User: The target is the IDEAL domain-containing protein from Halobacillus, possibly just one domain of it.

Target sequence: MEQYLYAVKPFEYRTETTEDSQADVKTLTEGDVLHVTGLPLYVDQMGWFVEVQINDDAPFSMSIPSMDDCYDQGLLFTEMDLDLAINYYEFKIDQSLVSKDEVSFHESKHALDRFKQLHPEFMKA

Starting nanobody, numbered sequentially along the chain: QVQLVESGGGLVQAGGSLRLSCAVSGRPAYRYVMGWFRQAPGKEREFVAGINRDGGSTYVADSAKGRFTISRDNAKNSVYLQMDSLKPEDTALYYCAAVFIGLALGLPYANFWRYWGQGTQVTVSS

Computed backbone of the complex, before any changes:
Amino acid sequence: MEQYLYAVKPFEYRTETTEDSQADVKTLTEGDVLHVTGLPLYVDQMGWFVEVQINDDAPFSMSIPSMDDCYDQGLLFTEMDLDLAINYYEFKIDQSLVSKDEVSFHESKHALDRFKQLHPEFMKA
Amino acid sequence: QVQLVESGGGLVQAGGSLRLSCAVSGRPAYRYVMGWFRQAPGKEREFVAGINRDGGSTYVADSAKGRFTISRDNAKNSVYLQMDSLKPEDTALYYCAAVFIGLALGLPYANFWRYWGQGTQVTVSS
């Protein structure tokens, strides 16, 4: 069961408008953590929702299909995604050194450093 | 976009076994919670089994417990349903399905799942 997702790009999520309130806008920035804290609930005519928190902020209800969209757009990573991104850019650095591709080296090094800063275990080391 | 293609269905005698496969393409399979549903003629789609992204947790419907096993091989972008001790009531069109947010309480509901294959027919003769 996934509990934590990591924002790797800035984005906004607009909550659903209700009879009593306007939609709220939740902003995530690179390094923010989205924590799934509740059980799924089917809301009539609106679909599946789940309670989440951004970092330690107040919980709010998020559309599960919208969360899937953010993930498919590459805005949210799991810890496994971060591990794989780090491994991928380590490989790209090695490849660029063999091919002597200076541009690829610098781009890959920048990406590697960025993903290490986002990864919870690397940040705590 | 993720695409799912089932295979391995067919005709088998009661008590026999089949192994269904689901090939995942377009996106890496490890990103998704995967599952199997089935639909007999005139019935709603019924949850059969689900498996989390890393394969560490599986969920099997009561009608299939002890007989069906779901597994995955993320390196091969494939998901499997091993069906043993087949009964005529297992006759159905079997669908592979995928979703990113695969919370256990949502898994039995077809409208919780986002991506679907075309289905593969399993027919169990008495």

Expert: All structures and binding changes here are computed predictions, not measurements.

User: What does leucine 105 to glutamate do in the nanobody's CDR3?

Expert: It is expected to reduce affinity sharply. Leu105 rests against the target's Leu39 and Pro40, whereas the mutant has no reliable docked position. A charge probably suits this greasy patch poorly.

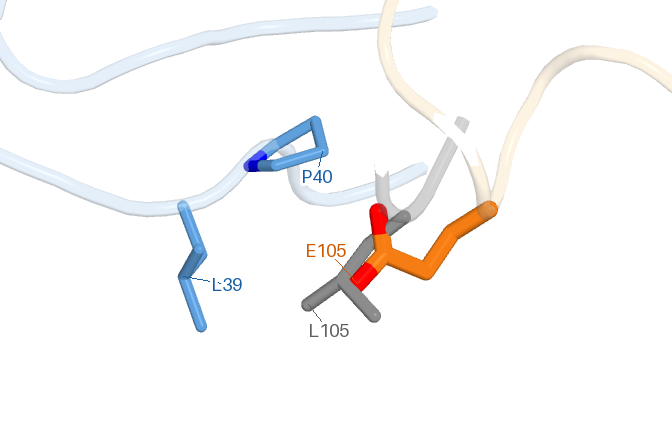
Leucine 105 to glutamate near Leu39 and Pro40, with the old side chain gray, the new one orange and target residues blue. These views use one predicted model apiece and draw its polar contacts as dashes; the discussion ignores those that don't recur across predictions.

User: And isoleucine 101 to valine, in the same loop?

Expert: This is predicted to be neutral. Valine, one carbon smaller, keeps the contacts with the target's Ile64 and Met67 and the backbone hydrogen bond to Asp68. The starting design remains the running best.

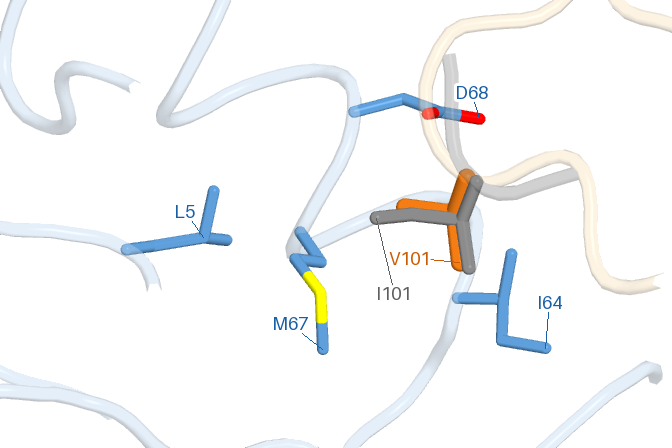
Isoleucine 101 to valine beside the target's Ile64, Met67 and Asp68.

User: What about leucine 103 to phenylalanine with asparagine 111 to aspartate?

Expert: That CDR3 pair is expected to hurt. Phe103 keeps leucine's contacts with the target's Met1, Pro40 and Val50 and adds Ile64. Asp111 loses asparagine's hydrogen bond to the target's Trp48, only grazing it and Tyr42. The lost bond could be the cost, but neither substitution is tested alone.

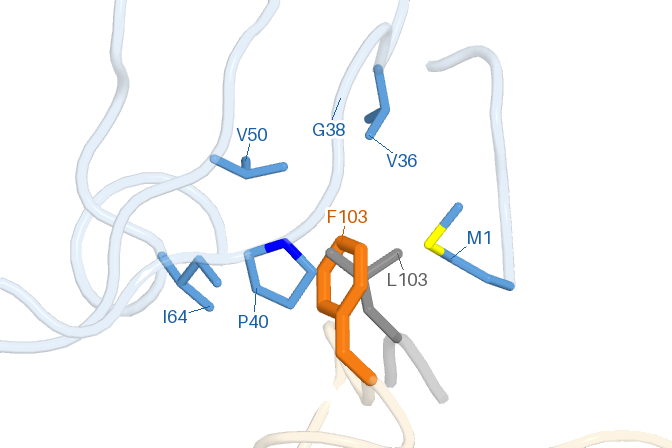
Leucine 103 to phenylalanine among the target's Met1, Pro40, Val50 and Ile64.

User: Phenylalanine 100 to tyrosine, together with leucine 105 to arginine?

Expert: The mutant is predicted to be deleterious. In CDR3, Phe100 lies against the target's Leu5, Asp68, Tyr71 and Thr78. Tyrosine gives up Leu5 and Thr78 and hydrogen-bonds to Asp72, while three CDR1 hydrogen bonds disappear. Arg105 still reaches the target's Leu39 and Pro40 but brings charge to a nonpolar spot. Either substitution could be responsible.

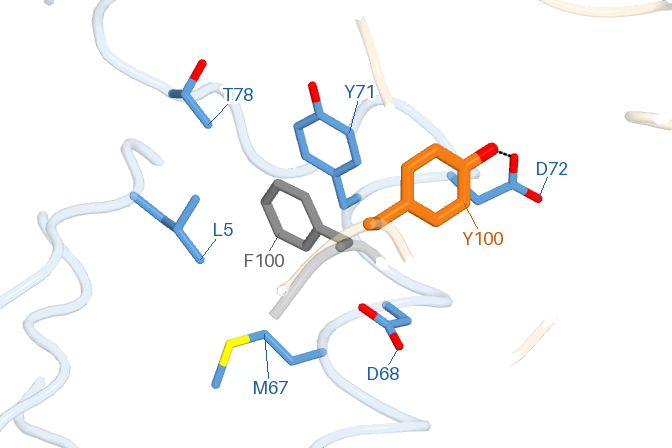
Phenylalanine 100 to tyrosine near the target's Leu5, Asp68, Tyr71, Asp72 and Thr78.

User: How does arginine 53 to histidine fare in CDR2?

Expert: Predicted affinity is essentially unchanged. Arg53 touches the target's Glu2, while histidine finds no lasting partner. That contact seems dispensable, though new salt bridges from the nanobody's Arg27 and Arg114 may compensate. The starting design is still the running best.

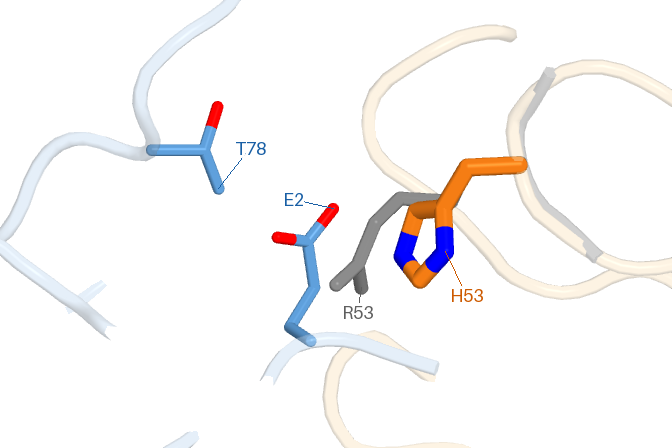
Arginine 53 to histidine near the target's Glu2 and Thr78.

User: In CDR1, what about tyrosine 30 to tryptophan plus tyrosine 32 to phenylalanine?

Expert: Together they are expected to enhance affinity, and this mutant becomes the running best. Trp30 keeps the target's Leu84 but loses tyrosine's contact with Met80 and hydrogen bond to Asp81. Phe32, lacking a hydroxyl, lets go of the target's Asp72.

Meanwhile, the nanobody's Arg27 and Arg31 form salt bridges with Asp72, and Arg31 hydrogen-bonds to the target's Tyr71 backbone. This rearrangement may explain the gain, which cannot be credited to either substitution alone.

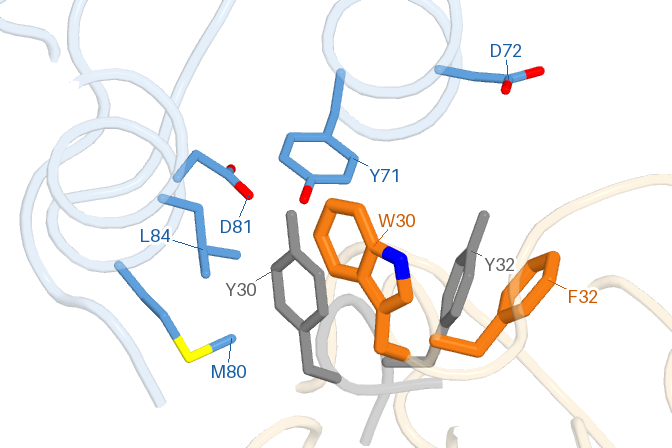
Tyrosine 30 to tryptophan and tyrosine 32 to phenylalanine, with the target's Asp72, Met80, Asp81 and Leu84.

User: On that background, what does arginine 31 to lysine do?

Expert: It is predicted to be neutral, so arginine stays. Lysine leans on the target's Tyr71 without arginine's hydrogen bond or its salt bridge to Asp72. Keeping a flexible, positive side chain near this acidic helix may be enough.

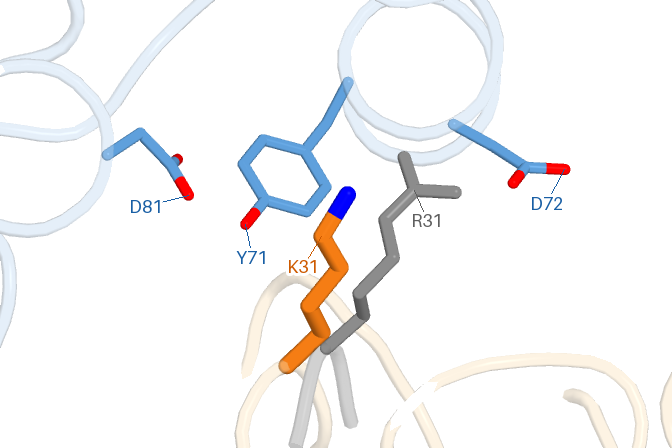
Arginine 31 to lysine beside the target's Tyr71, Asp72 and Asp81.

User: And arginine 31 to tyrosine?

Expert: A large drop in affinity is expected. Like lysine, tyrosine touches the target's Tyr71 and lacks both of arginine's bonds, but it is also uncharged and bulky. The nanobody's Phe100 and Arg114 lose their bonds to the target's Asp68 too, suggesting that the disturbance spreads into CDR3.

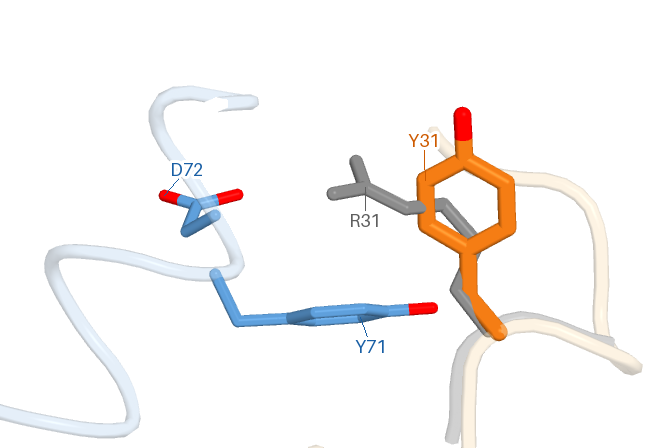
Arginine 31 to tyrosine beside the target's Tyr71 and Asp72.

User: What happens with phenylalanine 100 to asparagine?

Expert: It is predicted to be strongly deleterious, with no dependable binding arrangement. In the running best, Phe100 covers the target's Asp68, Tyr71 and Asp72, and its backbone hydrogen-bonds to Asp68. Small, polar asparagine probably cannot replace the ring's broad surface.

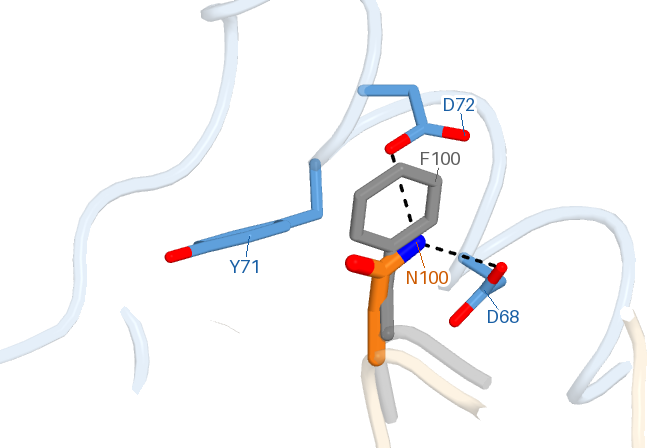
Phenylalanine 100 to asparagine near the target's Asp68, Tyr71 and Asp72.

User: Leucine 103 to histidine?

Expert: This substitution is expected to reduce affinity. Histidine still meets the target's Met1 and Pro40 but loses Val50. The nanobody's Leu105 also slips off Pro40, and its Arg31 loses both bonds. A polar ring seems a poor fit for this hydrophobic site.

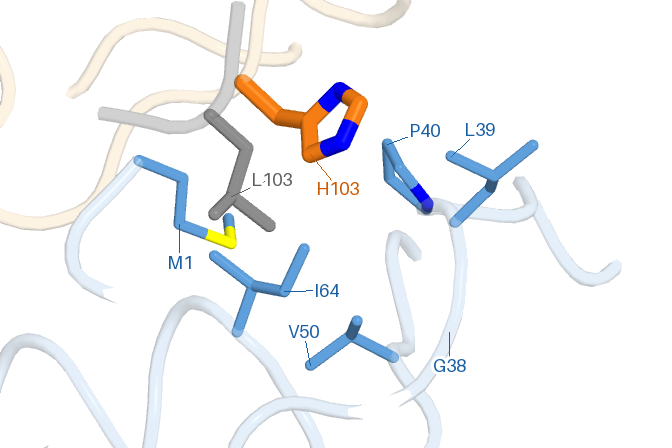
Leucine 103 to histidine among the target's Met1, Pro40 and Val50.

User: How about asparagine 111 to leucine?

Expert: That is expected to hurt badly, and the complex cannot be placed with confidence. Asn111 sits against the target's Tyr42 and hydrogen-bonds to Trp48 through both backbone and side chain. Leucine is similar in size, so the missing polar amide is the likely problem.

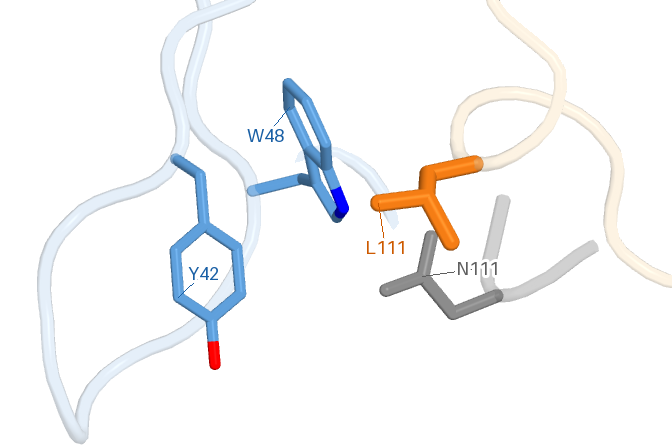
Asparagine 111 to leucine beside the target's Tyr42 and Trp48.

User: And phenylalanine 100 to leucine combined with arginine 114 to leucine?

Expert: The prediction is strongly deleterious, again without a trustworthy docking. The mutant removes both the ring lying on the target's Tyr71 and the CDR3 charge that pairs with the target's Asp68 and Asp69. Their separate costs are unknown.

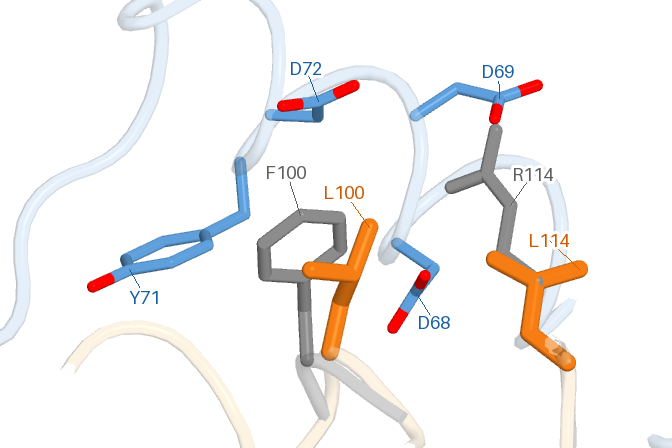
Phenylalanine 100 to leucine and arginine 114 to leucine, overlaid on the running best's pose, with the target's Asp68, Asp69, Tyr71 and Asp72.

User: What does phenylalanine 112 to tyrosine do in CDR3?

Expert: It is predicted to be beneficial and is carried forward into the running best. Both rings nestle against the target's Trp48 and Ile64, and the added hydroxyl shows no hydrogen bond to the target. The nanobody's Arg31 gains packing against the target's Tyr71, but the contacts don't clearly explain the improvement.

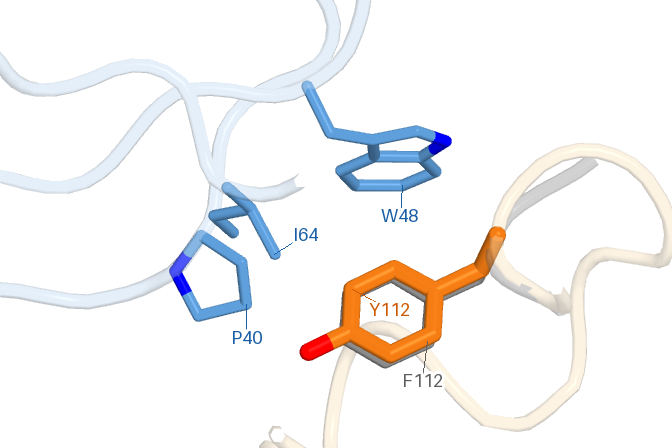
Phenylalanine 112 to tyrosine beside the target's Trp48 and Ile64.

User: Tyrosine 109 to isoleucine, in the same loop?

Expert: Affinity is expected to fall. Both side chains touch the target's Trp48, so the contacts alone give no reason. A flat ring may simply fit tryptophan better than a branched chain does.

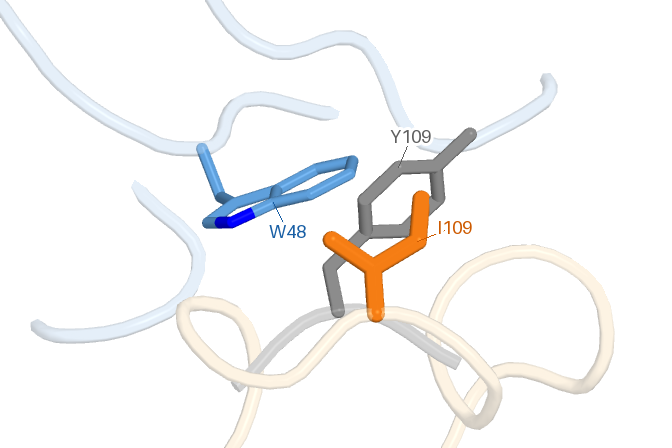
Tyrosine 109 to isoleucine beside the target's Trp48.

User: And valine 99 to threonine?

Expert: This one is expected to hurt greatly. Val99, in CDR3, only brushes the target's Asp68. Threonine hydrogen-bonds to it, but the backbone bond from the nanobody's Phe100 to Asp68 disappears. The new hydroxyl may compete with a more useful interaction.

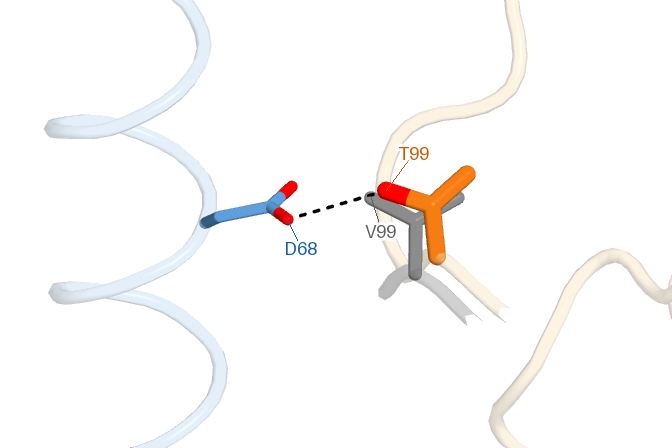
Valine 99 to threonine beside the target's Asp68.

User: Which design comes out best overall?

Expert: The one combining tyrosine 30 to tryptophan, tyrosine 32 to phenylalanine and phenylalanine 112 to tyrosine. Its predicted binding is far better than the starting design's, though the modelled interface is only moderately confident.

Final sequence: QVQLVESGGGLVQAGGSLRLSCAVSGRPAWRFVMGWFRQAPGKEREFVAGINRDGGSTYVADSAKGRFTISRDNAKNSVYLQMDSLKPEDTALYYCAAVFIGLALGLPYANYWRYWGQGTQVTVSS

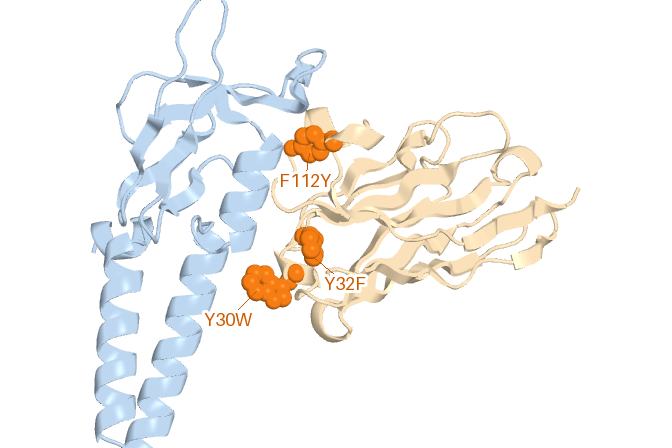
The whole final complex, with the target pale blue, the nanobody pale orange and the substituted side chains as orange spheres.

User: What does this target want from a binder?

Expert: The predictions favor an interface carried mainly by CDR3. Against the target's helix from Ile64 to Asp72, they favor phenylalanine at nanobody position 100, isoleucine or valine at 101, and valine at 99. Arginine or lysine at 31 suits the acidic surface. Arg27 and Arg114 also form salt bridges there, though neither is tested alone.

The target's hydrophobic patch around Leu39, Pro40 and Val50 suits leucines at nanobody positions 103 and 105. Its Trp48 favors tyrosines at 109 and 112 and a hydrogen-bonding asparagine at 111. In CDR1, Trp30 and Phe32 are favored as a pair.

The predictions argue against charged or polar side chains on the hydrophobic patch, losing the ring at 100 or 109, tyrosine at 31, leucine at 111, and a hydroxyl at 99 that may disrupt the backbone bond to the target's Asp68.